The target is the peptidase S24/S26A/S26B/S26C domain-containing protein from Nitrosomonadales.

Target sequence: MLLSDLILKQRLDHWGIGSDSDVARHTVREPAQPPFGFVLVPRYDVAASMGNGAVIHSEQVVDHLAFREEWVRTELGANPKNLVLISAIGDSMEPTLRAGDLLLIDRSTAGVKQDAIYAFATNNELRVKRMQLRMDGSVVVKSDNPQYDPETLSADIASALHIVGRVVWSGRRM

Starting minibinder: SEEKLKEFKKEHEKYAEELIERAKKHPEYILQEIFMEFEFFKYNYADPDISAEEEVDDFLDIMAPTLDKIKEVLEALKQ

Modelled complex:
């Protein structure tokens, strides 16, 4: 755990937003700056984040990847500040996404407002699915893998989903 | 630098209402959301040569209006 994360946790506890802090060994952040014209996007170990319901600490951050800020803004249409990276898990979005693919998630929206691929949490699990918004406000949750059946959520259930964000880009190590 | 902090503040203000809405819908994850914001701040906007306490203070100075609203939301949900 970085010292700055512990200090922030203690300050948020004082603000009335957090819980009691853990006592842990501290490290100091190694200085880092993005190359000019780039932003550093953190990549998270989502299984650890969801499984504990825990505060995200630097220990849950796997690494940082650099993206050209202008490309993010113009090609993805996203604010770089709202981006996080996660790894895809499972096979339900094959062949579109495969396990281990890097997913850029735009956190600027917590709701299904357009047809897209979304990352969302349910039953303490992260899921990534294609969601189709219907005219009555219901949402069809689709797996691109045809072995999985679609599910239709009522507008009330869909609006209550914990949407992490919209998947705006993916990358794959070969 | 003061210019980077001003830039971060402008970018945060574009997201503040969404963050408050997330606190309302899913209060159990609001700490994660705040720490995601802080992680981005640390590596893109914060001065790498300042102390950990100064880094947190700079972040909280910017975030304070949003955190006050989040606190109000969390208090309301307990009732």
């Amino acid at each position: 755990m970085l010292l700055s994360d512990l200090i922030l946790k203690q300050r948020l506890d004082h603000w009335g937003i957090g819980s009691d802090s853990d006592v842990a060994r501290h490290t100091v952040r190694e200085p880092a700056q993005p190359p000019f014209g780039f932003v550093l996007v953190p990549r998270y170990d989502v299984a650890a984040s969801m499984g504990n319901g825990a505060v995200i600490h630097s220990e849950q951050v796997v690494d940082h990847l650099a993206f050209r800020e202008e490309w993010v803004r113009t090609e993805l249409g996203a604010n770089p500040k709202n981006l996080v990276l996660i790894s895809a898990i499972g096979d339900s979005m094959e062949p579109t996404l495969r396990a281990g693919d890097l997913l850029l998630i735009d956190r600027s929206t917590a709701g299904v407002k357009q047809d897209a691929i979304y990352a969302f949490a349910t039953n303490n699990e992260l899921r990534v699915k294609r969601m189709q918004l219907r005219m009555d406000g219901s949402v069809v949750v689709k797996s691109d893998n045809p072995q999985y059946d679609p599910e239709t959520l009522s507008a009330d259930i869909a609006s209550a989903l914990h949407i992490v964000g919209r998947v705006v880009w993916s990358g794959r190590r070969m | 630098s003061e210019e980077k902090l001003k830039e971060f503040k402008k970018e945060h203000e574009k997201y503040a209402e969404e963050l408050i809405e997330r606190a309302k819908k899913h209060p159990e994850y609001i700490l994660q959301e705040i720490f995601m914001e802080f992680e981005f701040f640390k590596y893109n906007y914060a001065d790498p040569d300042i102390s950990a306490e100064e880094e947190v203070d700079d972040f909280l100075d910017i975030m304070a209006p949003t955190l006050d609203k989040i606190k109000e939301v969390l208090e309301a949900l307990k009732q």

Every structure and binding effect described here is a computed prediction, not a measurement.

## Design 1: K25G + M36L + L74M

The binder swaps K25G + M36L + L74M rank far worse than the starting design, which remains the baseline. Glycine at 25 gives up a hydrogen bond to the backbone of target S159 and may also loosen the binder's first helix. L36 keeps the methionine's contacts with target Y44 and R107 but trades I56 for V84, while M74 meets target I17 as the leucine did. No one swap can be singled out as the cause.

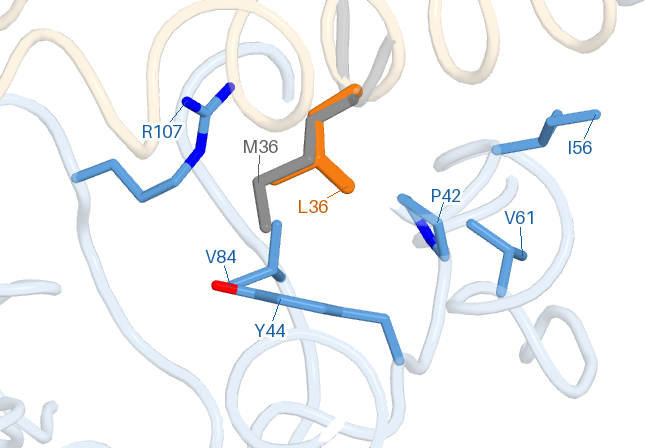
M36L near target Y44, I56, V84 and R107, with the old side chain gray, the new one orange and target residues blue. Throughout, dashed lines are the polar contacts of just the one model drawn; the discussion ignores those that don't recur across predictions.

## Design 2: Y43N

Y43N ranks worse. In the binder's second helix, the tyrosine lies against target R29, A32, L40 and H64. Asparagine forms hydrogen bonds to H64 and the A32 backbone but no longer reaches R29, and the salt bridge from binder E55 to that arginine also disappears. The new polar bonds apparently cannot replace the broad surface of a tyrosine.

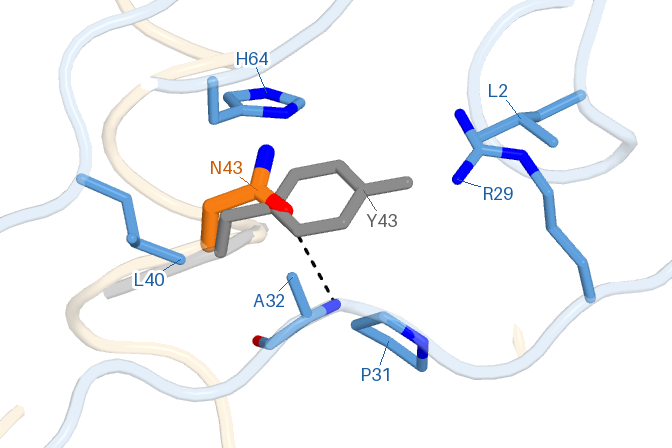
Y43N among target R29, A32, L40 and H64.

## Design 3: F35L

With F35L the design ranks better and becomes the baseline. The phenylalanine, in the second helix, spans target D5, L8 and K9, whereas leucine retains only K9. Nearby contacts shift: binder I30 gains target I17, and binder L31 loses target L12. A smaller hydrophobic side chain may sit more easily against this target helix, though the contacts alone do not explain the gain.

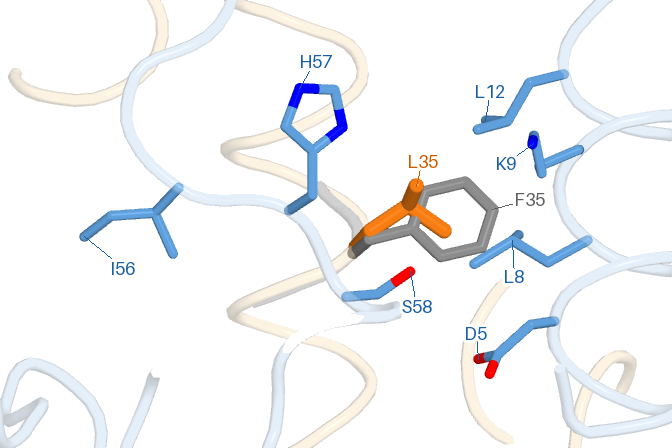
F35L beside target D5, L8, K9 and L12.

## Design 4: F40I + F59R

The pair F40I + F59R ranks far worse, and no reliable placement of the binder emerges. In the baseline, F40 rests against target V39, P80 and K81, and F59, in the third helix, covers target L8. Isoleucine offers less surface than the ring, and arginine brings a charge to a hydrophobic contact. Either could be responsible.

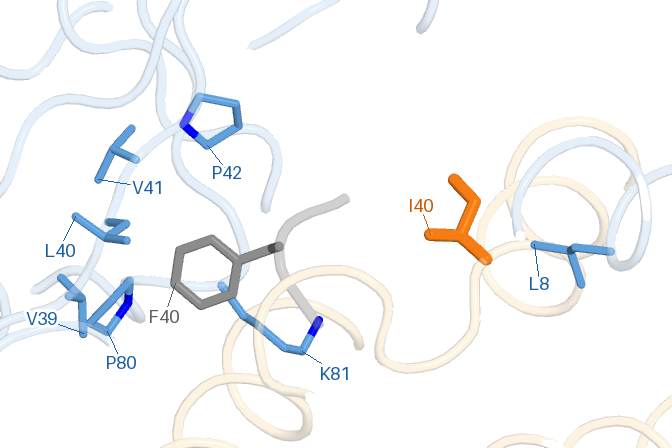
F40I near target V39, P80 and K81, with the variant laid onto the earlier design's pose.

## Design 5: K25N

K25N ranks about the same, so the baseline stays. By now the lysine, late in the first helix, only grazes target A110 and S159, and asparagine makes no lasting contact. This side chain seems to contribute little, which suggests that losing the lysine was not in itself the trouble in design 1.

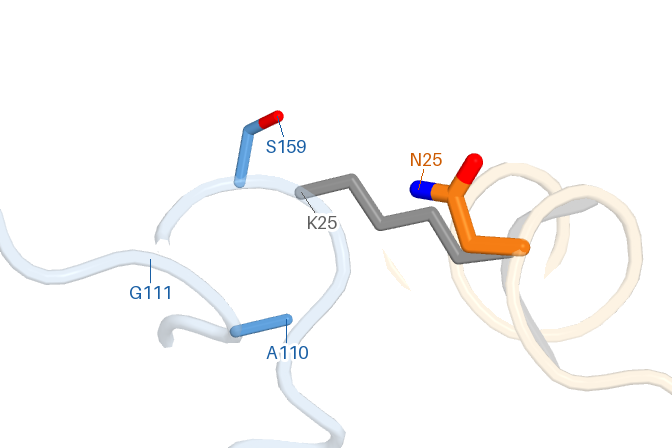
K25N near target A110 and S159.

## Design 6: H26N

The ranking is essentially unchanged by H26N, and the swap is not kept. From the loop after the first helix, histidine hydrogen-bonds to the backbone of target A160 and L161 and leans on H162. Asparagine preserves the A160 bond and the H162 contact, so a smaller polar residue appears sufficient.

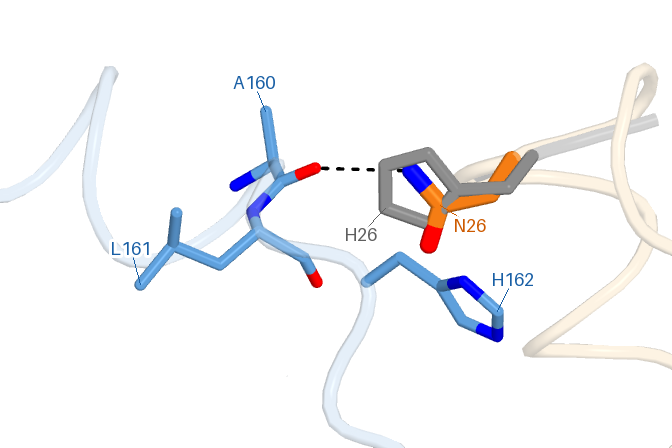
H26N beside target A160, L161 and H162.

## Design 7: Y15L + M36W + E55T

Together, Y15L + M36W + E55T rank worse. Binder Y15 reaches target N79, N82 and S108, but leucine reaches only N79. Tryptophan at 36 keeps target R107 and adds Y44 and V164 while losing I56. In the third helix, threonine at 55 gives up both the salt bridge to target R29 and a hydrogen bond to S4. Each position loses something, so the cost cannot be apportioned.

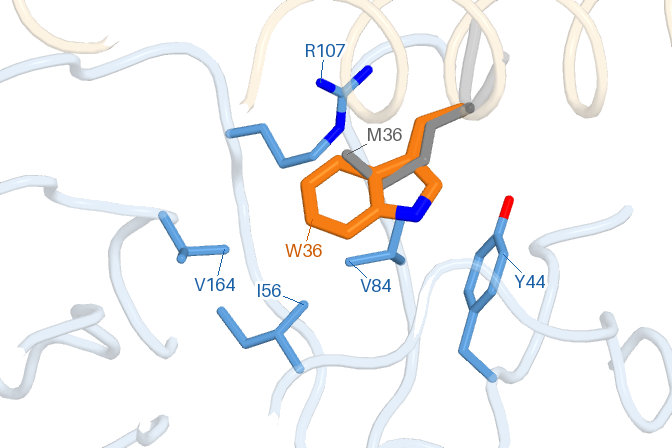
M36W among target Y44, I56, R107 and V164.

## Design 8: E39D + E55Q

Two conservative swaps, E39D + E55Q, rank worse. In the second helix, aspartate at 39 keeps the hydrogen bond to target H64 and escapes the like charge of D5, but the shorter side chain loses P42 and V61. Glutamine at 55 has the length of glutamate without its charge, and it loses the R29 salt bridge and only brushes target S4. Reach may matter at one position and charge at the other.

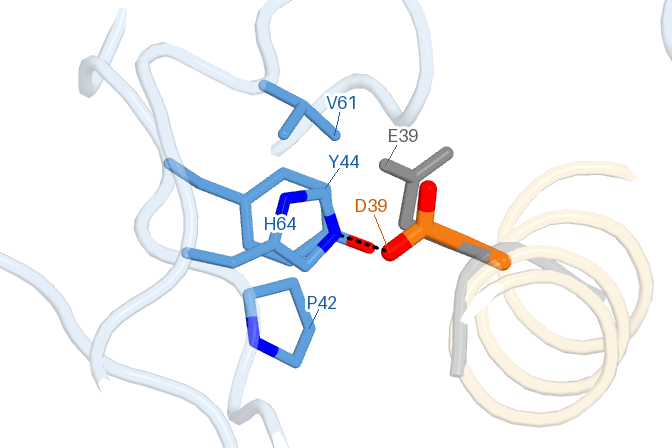
E39D near target P42, V61 and H64.

## Design 9: E39Q + V56E + A64I

E39Q + V56E + A64I ranks far worse, with no dependable model of the complex. The baseline has E39 bonded to target H64, V56 nestled against target S4, I7 and L8, and A64 just skimming target W15. A charged glutamate is a plausible misfit on the largely hydrophobic patch at 56, but the neutralized 39 or the bulkier 64 could also contribute.

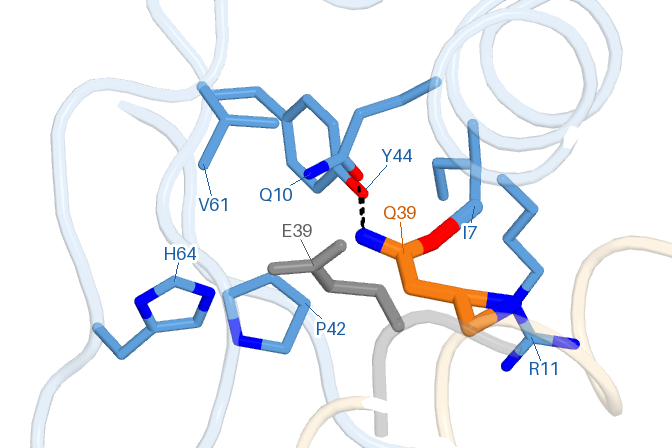
E39Q with target P42, V61 and H64.

## Design 10: E7Q + L35P + P48K

The design carrying E7Q + L35P + P48K ranks far worse. Glutamine at 7 removes a like-charge pairing with target E69. Proline at 35 loses target K9, and lysine in the loop at 48 keeps target Q33 but loses P31. The bridge from binder E55 to target R29 breaks too. Proline lacks the backbone hydrogen a helix needs, so placing it in the middle of the second helix is a likely, though not isolated, cause.

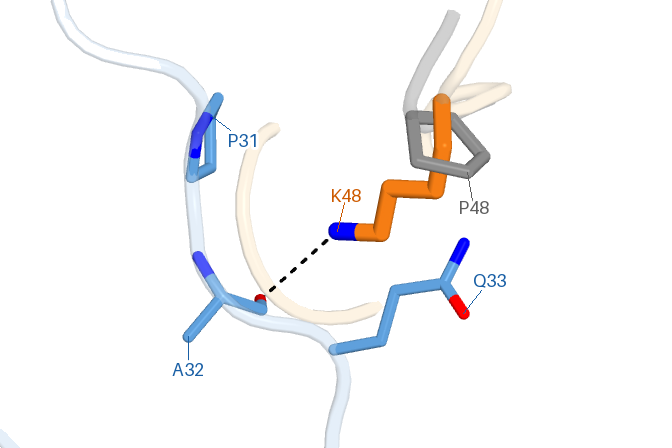
P48K beside target P31, A32 and Q33.

## Design 11: Y43F

Y43F, which removes only a hydroxyl, ranks worse. The ring still meets target L40 and H64, but contact with R29 is lost, as it was with asparagine. The two results suggest that the site favors the whole tyrosine, whose polar tip may help it extend to the arginine.

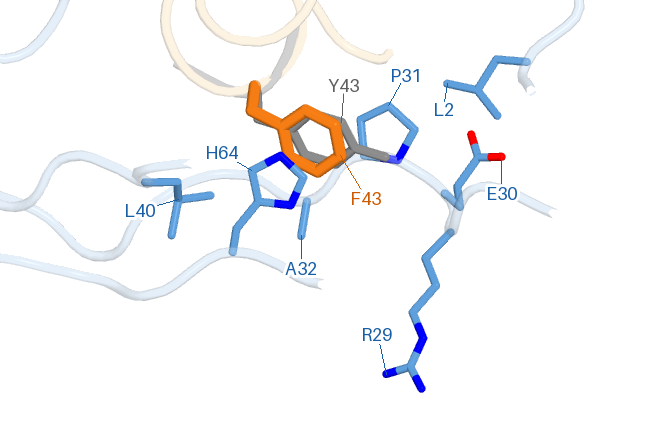
Y43F among target R29, L40 and H64.

## Design 12: L31I + E37D

L31I + E37D ranks better and is carried forward as the baseline. Both swaps lie in the second helix. Isoleucine keeps the leucine's contact with target I17 and adds G18. Aspartate retains the salt bridge to target K81 and gains another to R107, so the shorter acid may be better placed between these positive charges. Binder Q32 and E33 also gain hydrogen bonds involving backbone atoms, with target S58 and R107 respectively. The credit belongs to the pair.

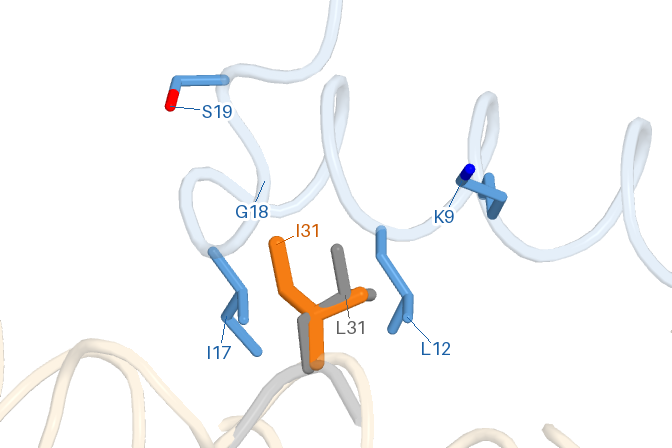
L31I beside target L12, I17 and G18.

## Design 13: F8Q + E55M

Adding F8Q + E55M makes the design rank worse. Binder F8, in the first helix, has only a faint contact with target K81, and glutamine has none that persists. Methionine at 55 forfeits the R29 salt bridge and the S4 hydrogen bond, and binder Y43 slips away from target R29 and A32. The lost acid is the more visible explanation, although F8 might also support the binder's fold.

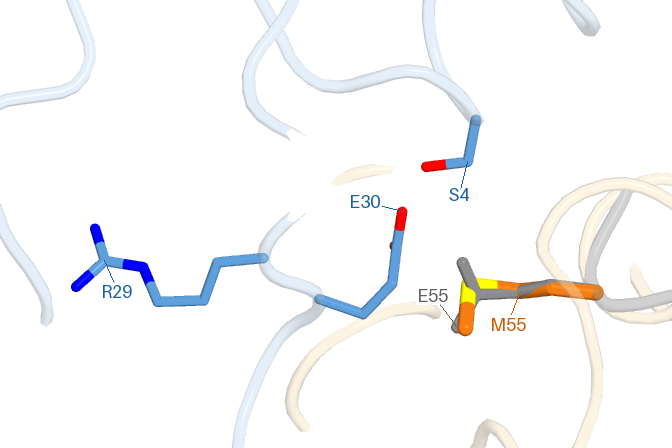
E55M near target S4, R29 and E30.

## Design 14: R22Y + I34L + F59Y

The combination R22Y + I34L + F59Y ranks worse. From the first helix, R22 hydrogen-bonds to the backbone of target R107, T109, I163 and V164. Tyrosine abandons this network for a bond and contact with H162. Positions 34 and 59 still meet target L12 and L8 respectively. The arginine is the likeliest loss, since one hydroxyl cannot match a guanidinium group as a donor to backbone carbonyls.

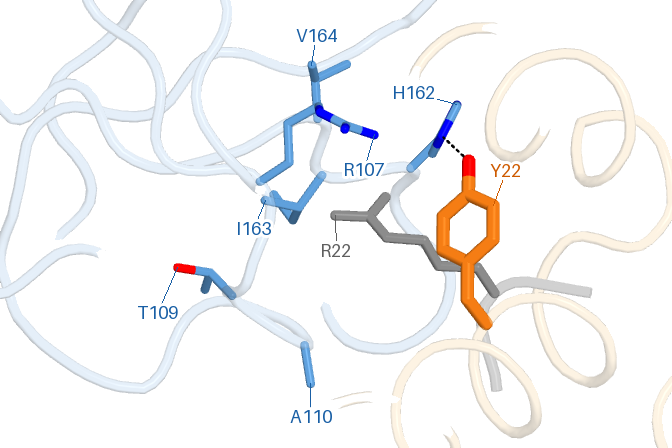
R22Y among target R107, T109, H162, I163 and V164.

## Design 15: M36Y + E55V

With M36Y + E55V, the design ranks worse. Tyrosine keeps the methionine's contacts with target Y44, I56 and R107 and adds V84, while valine at 55 loses both S4 and R29. Every replacement of E55 has removed the salt bridge and accompanied a worse ranking. That points to a need for the acid, though it is never swapped alone.

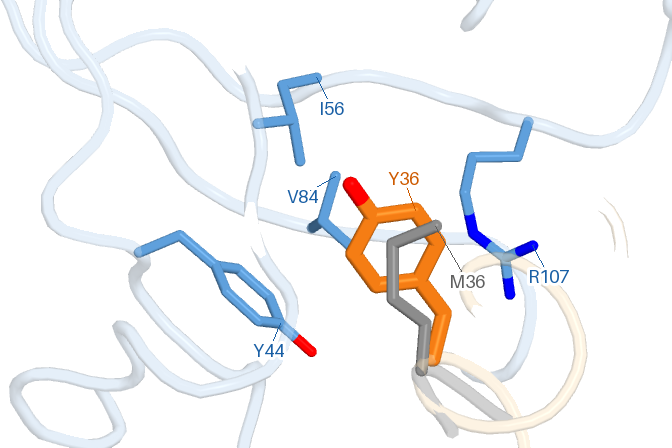
M36Y among target Y44, I56, V84 and R107.

## Design 16: H26N + D57E + K71N

H26N + D57E + K71N ranks better and becomes the baseline. N26 stays against target H162 but loses the bond to A160. In the third helix, the longer acid at 57 preserves the salt bridge to target R11, and N71 keeps the lysine's contact with target W15 while adding a hydrogen bond to its backbone. Because H26N alone made little difference on an earlier baseline, the gain plausibly comes from 57, 71 or both.

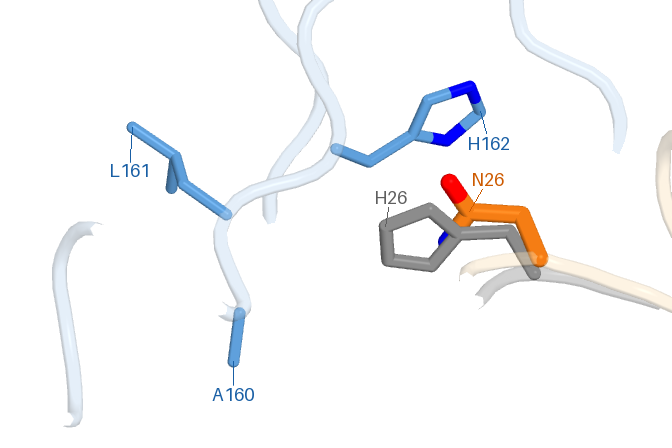
H26N next to target A160, L161 and H162.

## What the target favors

Design 16 is the best overall. It carries L31I + F35L + E37D + H26N + D57E + K71N and ranks far better than the start, with a confidently predicted interface.

Final sequence: SEEKLKEFKKEHEKYAEELIERAKKNPEYIIQEILMDFEFFKYNYADPDISAEEEVEDFLDIMAPTLDKINEVLEALKQ

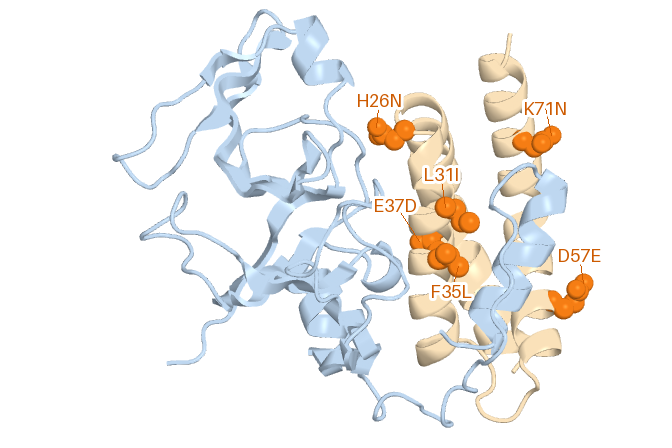
The final complex, with the target pale blue, the binder pale orange and side chains that differ from the start as orange spheres.

The predictions favor hydrophobic cover over target I7, L8, L12, W15 and I17, supplied by binder I31, I34, L35, F38, V56, F59, L60 and L67. More bulk is not always an advantage, since leucine outranks phenylalanine at 35. On the neighboring surface, binder F40 covers target V39, P80 and K81, and Y43 spans target R29, A32, L40 and H64. Tyrosine is preferred there to both asparagine and phenylalanine. Methionine remains at 36, although its alternatives appear only alongside other swaps.

Among polar contacts, the predictions favor acids facing the target's positive charges: binder D37 with K81 and R107, E55 with R29, and E57 with R11. They also support keeping binder R22 for its bonds to the target backbone, E39 for its reach to target P42, V61 and H64, and N71 beside target W15. These preferences rest on combined swaps and are less certain than those at 35 and 43. Binder positions 25 and 26 tolerate asparagine.

The changes to avoid, on this computed evidence, are proline within the second helix, charges at hydrophobic positions such as 56 and 59, and swaps that release target R29 from binder Y43 or E55.